# Designing a nanobody against V-type ATP synthase subunit F

The target, V-type ATP synthase subunit F: MSVAVIGDQTFVTGFELIGAKGFRVREAEEARKVLAELIASERYRLIILPERFTAATAEIRMQVLREGRVWPVFAIVPDLTKIKGKRLDELKSNISFAIGAKLYEE

The starting nanobody, numbered sequentially along its chain: EVQLVESGGGLVQPGGSLRLSCVGSGRIIRYYNMGWYRQAPGQEPEFLARISVIDRIDYADSVKGRFTISRDLAKSTVYLQMDYLKPEDTAVYYCNAKDLLYNKEAWGQGTQVTVSS

In silico complex, binder last:
């Protein structure tokens, strides 16, 4: 299963430690462009985004649902500056929560 | 505003090589899907090569193995290296930038490539 992460260097590096493919961006507009291409590629089942990009990416993420697609699923995660072993477990839990809360809130 | 300027076209003998360049304004090379197309007189435009914002590269079957797309983010430039050129490669070559998110396209002015003995 292929997992992508979009964010700044620190955020992306944290998720690369658990096997995600990192895509580094400076700002929300760059994140939107990268996100659109990742969705179109159909190579990723999970795309991880930092919480600060929630509003800017919302319409793009909802279009996946409108098209009836099962993949990708999106995880909105608090911006993390440091990853440790115990925090890896917390990160996994946050991903599951963000997927449930964001995908089905409407 | 997206601006693209091609260069590097010219006359070359069969079997020769050329490298086309496309300079893009601002950060376009970094965050647009960049591509090369060509059009010979009386023919439909032909896709040649594309490099995406996530570094996926695609080639048309007609040029795979002979043409190579690349980019240099520091120089805001996309290249098309064309090797083993044939008379059938004679056309005007265009650089293209496509914004998938907004479905916007920009085209360069084109550069003529002529392969003739």
């Amino acid at each position: 299963m292929s997992v992508a992460v979009i964010g700044d260097q620190t955020f992306v590096t944290g998720f690369e430690l658990i096997g995600a493919k990192g895509f580094r961006v400076r700002e929300a507009e760059e994140a939107r462009k990268v996100l659109a291409e990742l969705i179109a590629s159909e190579r990723y089942r999970l795309i991880i985004l930092p919480e600060r990009f929630t509003a800017a990416t919302a319409e793009i993420r909802m279009q996946v649902l409108r098209e009836g697609r099962v993949w990708p699923v999106f995880a909105i995660v608090p911006d993390l500056t440091k990853i440790k072993g115990k925090r890896l477990d917390e990160l996994k839990s946050n991903i599951s929560f963000a997927i449930g809360a964001k995908l089905y809130e409407e | 505003e997206v601006q693209l300027v091609e260069s590097g076209g010219g006359l070359v003998q069969p079997g020769g090589s050329l490298r086309l360049s496309c300079v893009g304004s601002g950060r376009i090379i970094r965050y647009y899907n960049m591509g090369w197309y060509r059009q010979a007189p009386g023919q439909e435009p032909e896709f040649l090569a594309r490099i995406s914002v996530i570094d996926r590269i695609d080639y048309a079957d007609s040029v795979k193995g002979r043409f190579t797309i690349s980019r240099d983010l520091a120089k805001s430039t996309v290249y098309l290296q064309m090797d083993y050129l044939k008379p059938e490669d004679t056309a005007v070559y265009y650089c293209n930038a496509k914004d998938l998110l907004y479905n916007k396209e920009a085209w360069g002015q084109g550069t003529q490539v002529t392969v003739s003995s």

Every structure and every effect on binding described here comes from computation, not from experiment.

1. The first candidate makes two changes in the binder's CDR1, Tyr31Arg and Asn33Arg. Tyr31 hydrogen-bonds to target Glu30 and rests against it and Val34, while Asn33 hydrogen-bonds to target Glu37. If both are engineered into the binder, the target is predicted to find it a looser partner, so the starting design remains the incumbent. No reliable pose emerges. Arginine complements glutamate in charge, but these long side chains may not fit here.

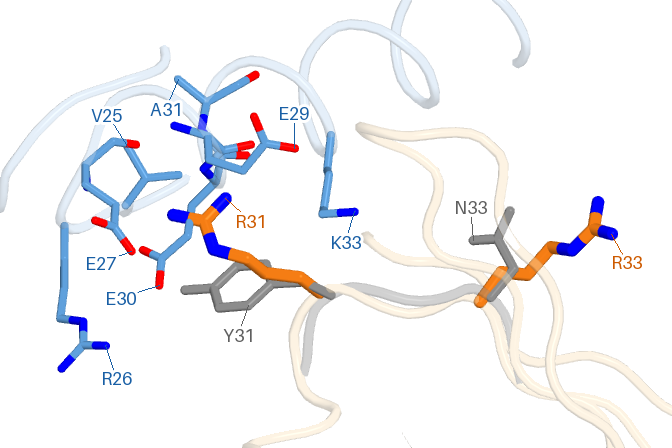
Tyr31Arg and Asn33Arg laid onto the earlier design's pose near target Glu29, Glu30 and Lys33, with old side chains gray, new ones orange and target residues blue. Each close-up shows one of several predicted models, with close polar atoms joined by dashes; the text goes by what most predictions agree on, which may be fewer bonds.

2. Tyr31Met replaces the same tyrosine, and Arg56Ile replaces a CDR2 arginine that lies against the like-charged target Arg43. This variant, set against the incumbent, is a stronger binder in the model and takes its place. Met31 gives up the hydrogen bond but lies along target Glu29, Glu30 and Lys33, and Ile56 still touches Arg43. Relief of charge repulsion is a plausible gain, although either change could be responsible.

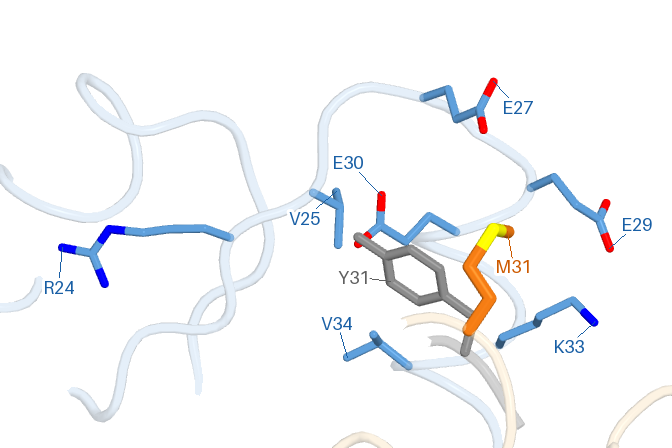
Tyr31Met beside target Glu29, Glu30, Lys33 and Val34.

3. Met31Lys alters the newly placed methionine, and Leu101Trp alters a CDR3 leucine nestled against target Arg32, Ala36 and Ile60. For this variant, the interface is predicted to bind far worse, and the incumbent stays. The model cannot place the binder with confidence. Tryptophan may be too bulky for the leucine's site, or Lys31 may be repelled by target Lys33.

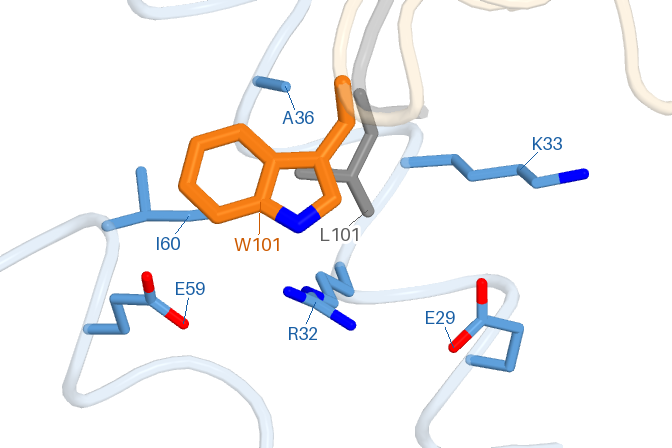
Leu101Trp near target Arg32, Ala36 and Ile60.

4. Asp99Tyr and Leu100Gly both fall in CDR3. Asp99 forms a salt bridge with target Lys33, and Leu100 covers target Ala36 and Glu37. With these changes built in, the target is expected to find the binder a much looser partner, and neither is kept. The pose is uncertain. Tyrosine cannot supply the negative charge, while glycine removes a hydrophobic side chain and may slacken the loop.

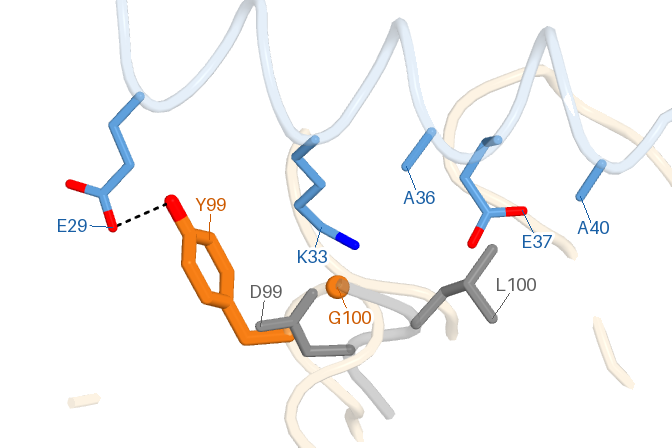
Asp99Tyr and Leu100Gly near target Lys33, Ala36 and Glu37.

5. Tyr102Phe removes only the hydroxyl from a CDR3 tyrosine that hydrogen-bonds to target Glu29 and Arg32 and leans on Glu29. Set against the incumbent, the variant is a weaker binder by prediction and is dropped. Phe102 merely grazes target Arg32 and Lys33, and the binder's Leu100 loses its contact with Ala36. The hydroxyl therefore appears to anchor the ring and help seat the surrounding loop.

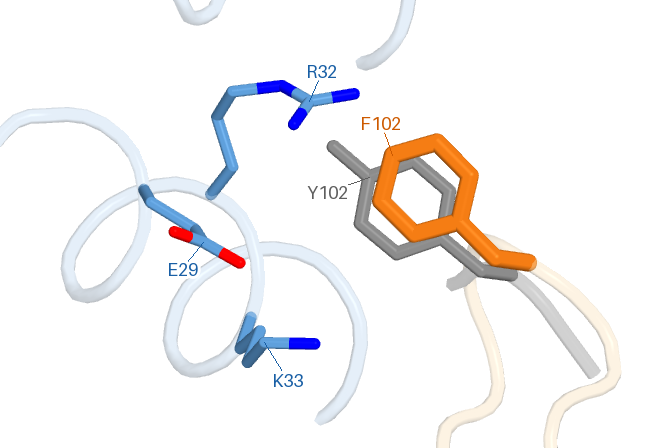
Tyr102Phe beside target Glu29, Arg32 and Lys33.

6. Tyr32Arg changes a CDR1 residue that only brushes target Lys33, and Leu100Phe enlarges the side chain over target Ala36 and Glu37. For this pair, the modelled interface binds far worse, leaving the incumbent in place. There is no dependable pose to inspect. A positive charge beside Lys33 and a rigid ring pressed against the helix are both possible causes.

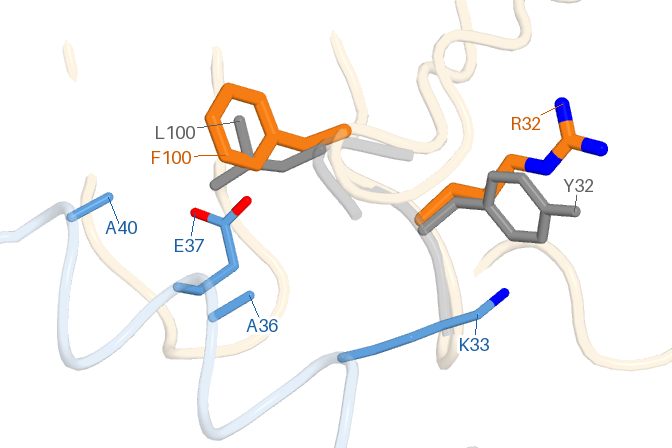
Leu100Phe and Tyr32Arg near target Lys33, Ala36 and Glu37.

7. Leu100Ile reshapes the side chain on target Ala36 and Glu37, and Tyr102Trp replaces the hydrogen-bonding partner of target Glu29 and Arg32. If these are introduced, the target is predicted to hold the binder more loosely, so they are set aside. Ile100 keeps the leucine's contacts, but Trp102 only skims Glu29, Arg32 and Lys33. As with phenylalanine, the missing hydrogen bonds are the likelier explanation.

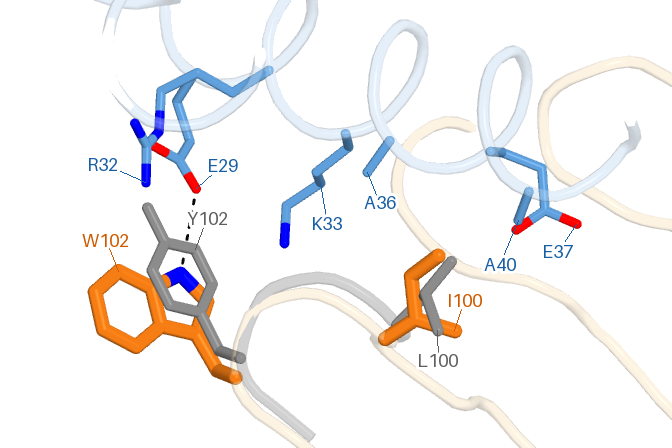
Tyr102Trp and Leu100Ile along target Glu29, Arg32, Ala36 and Glu37.

8. Tyr32Phe modifies the ring at the edge of target Lys33, and Leu101Ala shortens the side chain that reaches target Arg32, Ala36 and Ile60. Compared with the incumbent, this variant is computed to be a far weaker binder and is discarded. Phe32 makes no lasting contact, and Ala101 touches Arg32 and Lys33 but no longer Ala36 or Ile60. Reduced hydrophobic burial probably contributes, though the changes are not separated.

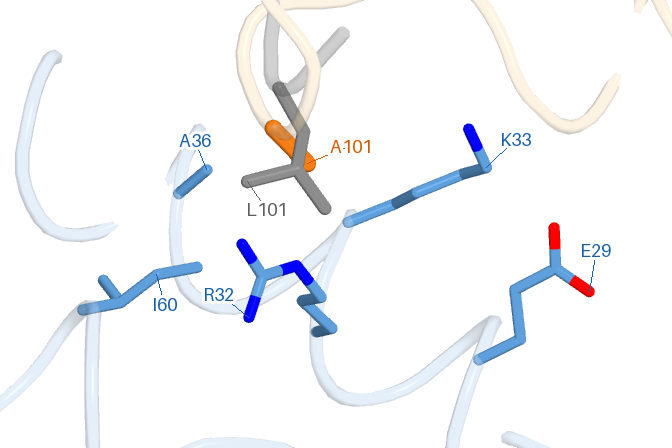
Leu101Ala near target Arg32, Lys33, Ala36 and Ile60.

9. Arg27Asn replaces a CDR1 arginine that forms a salt bridge with target Glu30. For this variant, the interface is predicted to bind about the same, and the incumbent is retained. Asn27 makes only glancing contact with target Arg26, while the binder's Arg30 comes to rest against that residue despite their like charges. The salt bridge seems dispensable, perhaps because it is exposed to water.

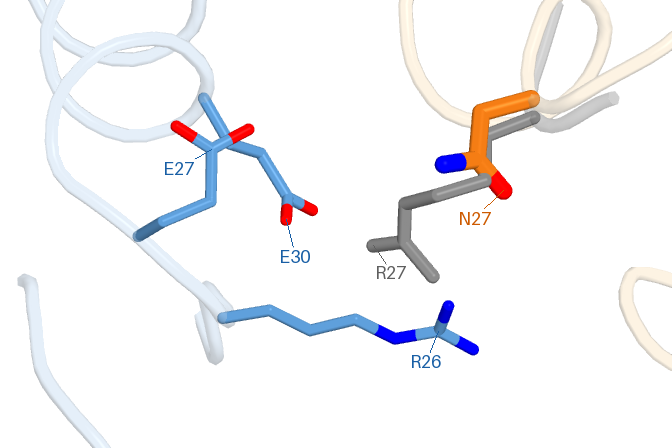
Arg27Asn near target Arg26, Glu27 and Glu30.

10. Ser52Gly trims a CDR2 residue in light contact with target Glu37, and Tyr102Arg replaces the tyrosine bonded to target Glu29 and Arg32. Given both changes, the binder is expected to be a much looser partner, and the incumbent stands. Gly52 still brushes Glu37. Arg102 forms a salt bridge with Glu29 but sits close to target Arg32 and Lys33, where repulsion may outweigh that attraction.

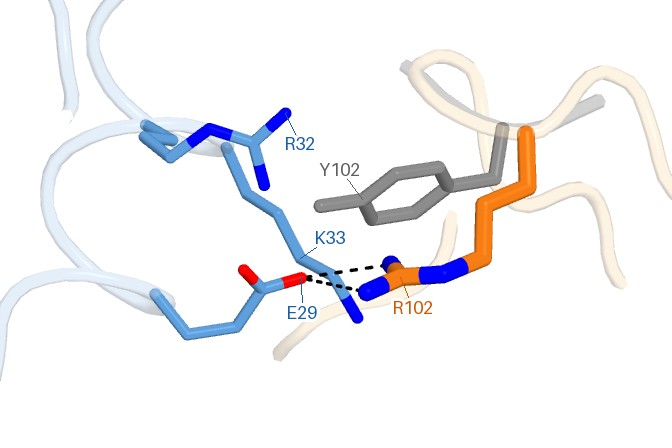
Tyr102Arg among target Glu29, Arg32 and Lys33.

11. Tyr102Arg now accompanies Leu101Val, which shortens the leucine on target Arg32, Ala36 and Ile60. Against the incumbent, the variant is a weaker binder in the model and is not adopted. Arg102 again pairs with target Glu29 while lying near Lys33. Val101 touches Arg32 and Lys33, and both it and the binder's Leu100 lose Ala36. The salt bridge apparently cannot make up for lost hydrogen bonds and packing.

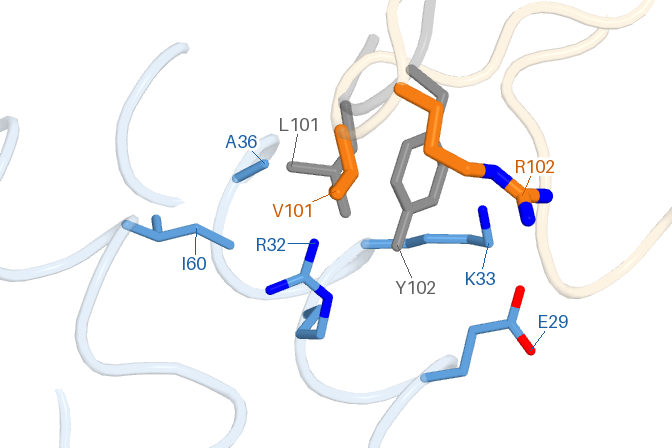
Leu101Val and Tyr102Arg near target Glu29, Arg32, Lys33 and Ala36.

12. Met31Gln and Leu101Gln put polar amides in place of the methionine on target Glu29, Glu30 and Lys33 and the leucine on target Arg32, Ala36 and Ile60. For this variant, the computed interface binds far worse, and the incumbent is unchanged. No convincing pose is found. Glutamine is broadly similar in size to both residues, so the cost of burying its polar end may be the problem.

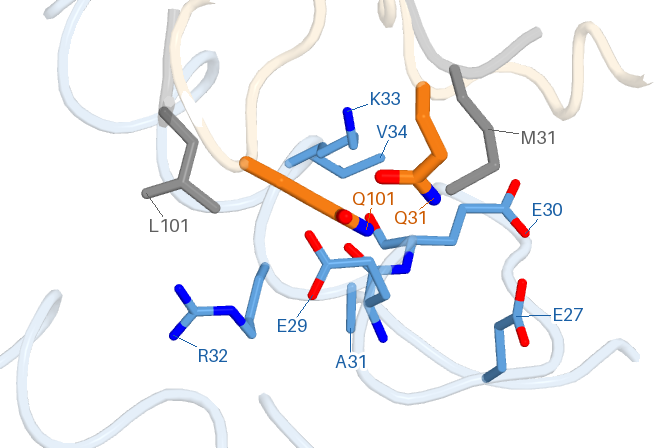
Leu101Gln and Met31Gln laid onto the earlier design's pose near target Glu29, Glu30, Arg32 and Lys33.

13. Tyr32Asp and Asp99Glu both involve target Lys33, which the tyrosine brushes and the aspartate holds in a salt bridge. If they are engineered in, the target is predicted to find the binder a tighter partner, and this candidate becomes the incumbent. Asp32 takes over the salt bridge, Glu99 keeps only slight contact, and the binder's Arg30 settles against target Arg26. More negative charge around Lys33 may help, but neither change can be credited alone.

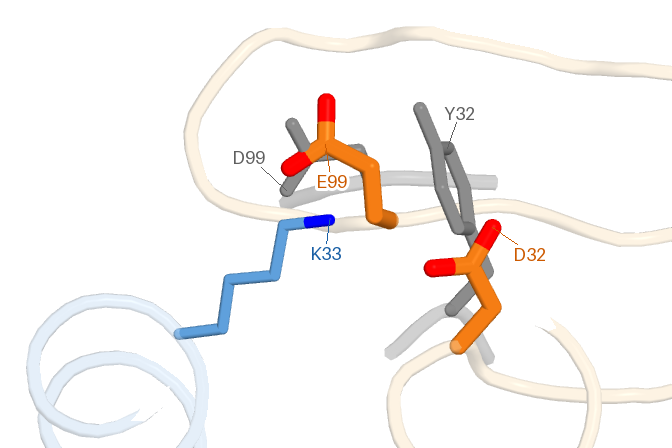
Asp99Glu and Tyr32Asp around target Lys33.

14. Arg27Pro replaces an arginine that now forms salt bridges with target Glu27 and Glu30 and lies near Lys33. Ile54Ala truncates a CDR2 side chain set against target Phe23, Glu37 and Leu38. Relative to the incumbent, the variant is predicted to be a far weaker binder and is rejected. Its pose is unresolved. Since position 27 tolerated asparagine earlier, the loss of isoleucine's hydrophobic contact is suspect, although proline could also distort CDR1.

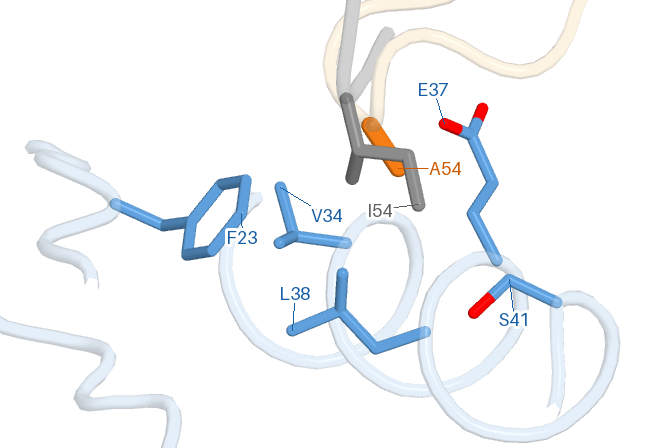
Ile54Ala near target Phe23, Glu37 and Leu38.

15. Val53Ile adds one carbon to a CDR2 residue that, in the incumbent, rests on target Glu37. For this variant, the interface is modelled to bind better, and the change is carried forward. Ile53 keeps Glu37 and also reaches target Lys33 and Val34. The longer side chain probably fills space along the helix while preserving valine's branched shape.

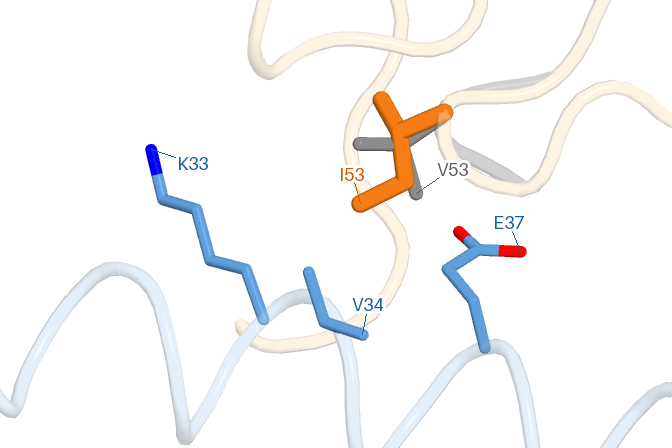
Val53Ile against target Lys33, Val34 and Glu37.

16. Arg30His and Met34Leu both lie in CDR1. Arg30 now forms a salt bridge with target Glu30 and lies against the like-charged Arg26, while Met34 has no persistent target contact. With both changes, the target is expected to find the binder a much looser partner, so the incumbent stays. His30 only grazes target Glu30 and Lys33, and Leu34 remains off the interface. The lost salt bridge may matter, as may altered packing beneath the loop.

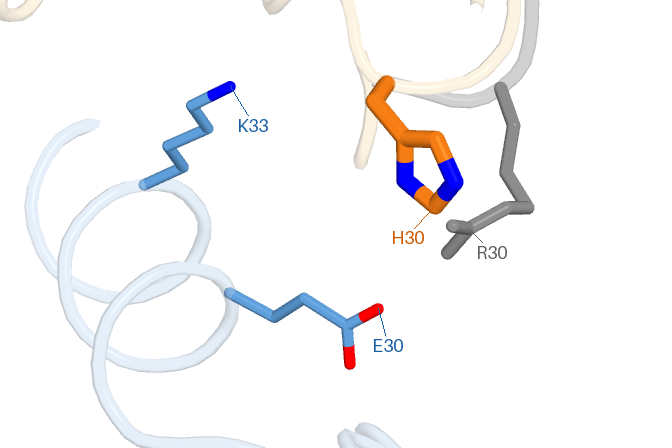
Arg30His near target Glu30 and Lys33, with the old binder laid onto the new pose.

The best design is candidate 15, which carries Tyr31Met, Tyr32Asp, Val53Ile, Arg56Ile and Asp99Glu. It is predicted to bind far better than the starting nanobody, with moderate confidence in the modelled interface.

Its sequence is: EVQLVESGGGLVQPGGSLRLSCVGSGRIIRMDNMGWYRQAPGQEPEFLARISIIDIIDYADSVKGRFTISRDLAKSTVYLQMDYLKPEDTAVYYCNAKELLYNKEAWGQGTQVTVSS

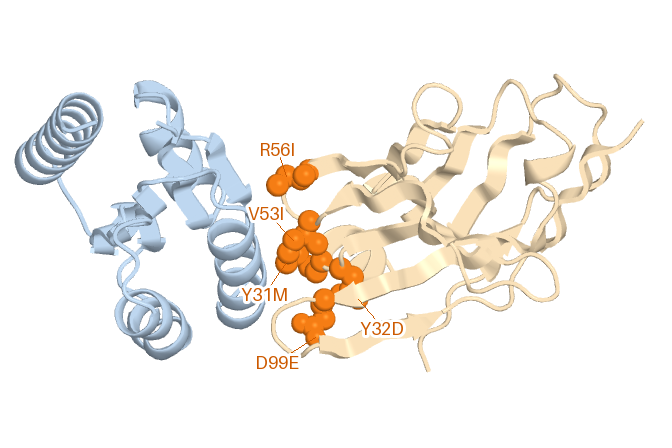
The whole final complex, with the target pale blue, the binder pale orange and the side chains that differ from the start shown as orange spheres.

The predictions favor a binder that covers the target helix running from Glu29 to Leu38 with medium-sized aliphatic side chains. In CDR2, that means Ile53 over target Lys33, Val34 and Glu37, and Ile54 against target Phe23 and Leu38. In CDR3, it means Leu100 over target Ala36 and Glu37, and Leu101 against target Arg32 and Lys33. Met31 on target Glu30 and an uncharged Ile56 beside target Arg43 are favored as a pair.

Among polar contacts, the clearest preference is for the binder's Tyr102, hydrogen-bonded to target Glu29 and Arg32. The best design also keeps Asn33 bonded to target Glu37 and Arg30 paired with target Glu30. Acidic residues at binder positions 32 and 99 are favored together, although their contacts with target Lys33 are not prominent in the final model.

The predictions argue against removing the hydroxyl at position 102 or adding positive charge near target Arg32 and Lys33. They also disfavor shrinking Ile54, Leu100 or Leu101, or giving the leucines' places to aromatic or polar residues, though these last cautions rest on changes tested in pairs.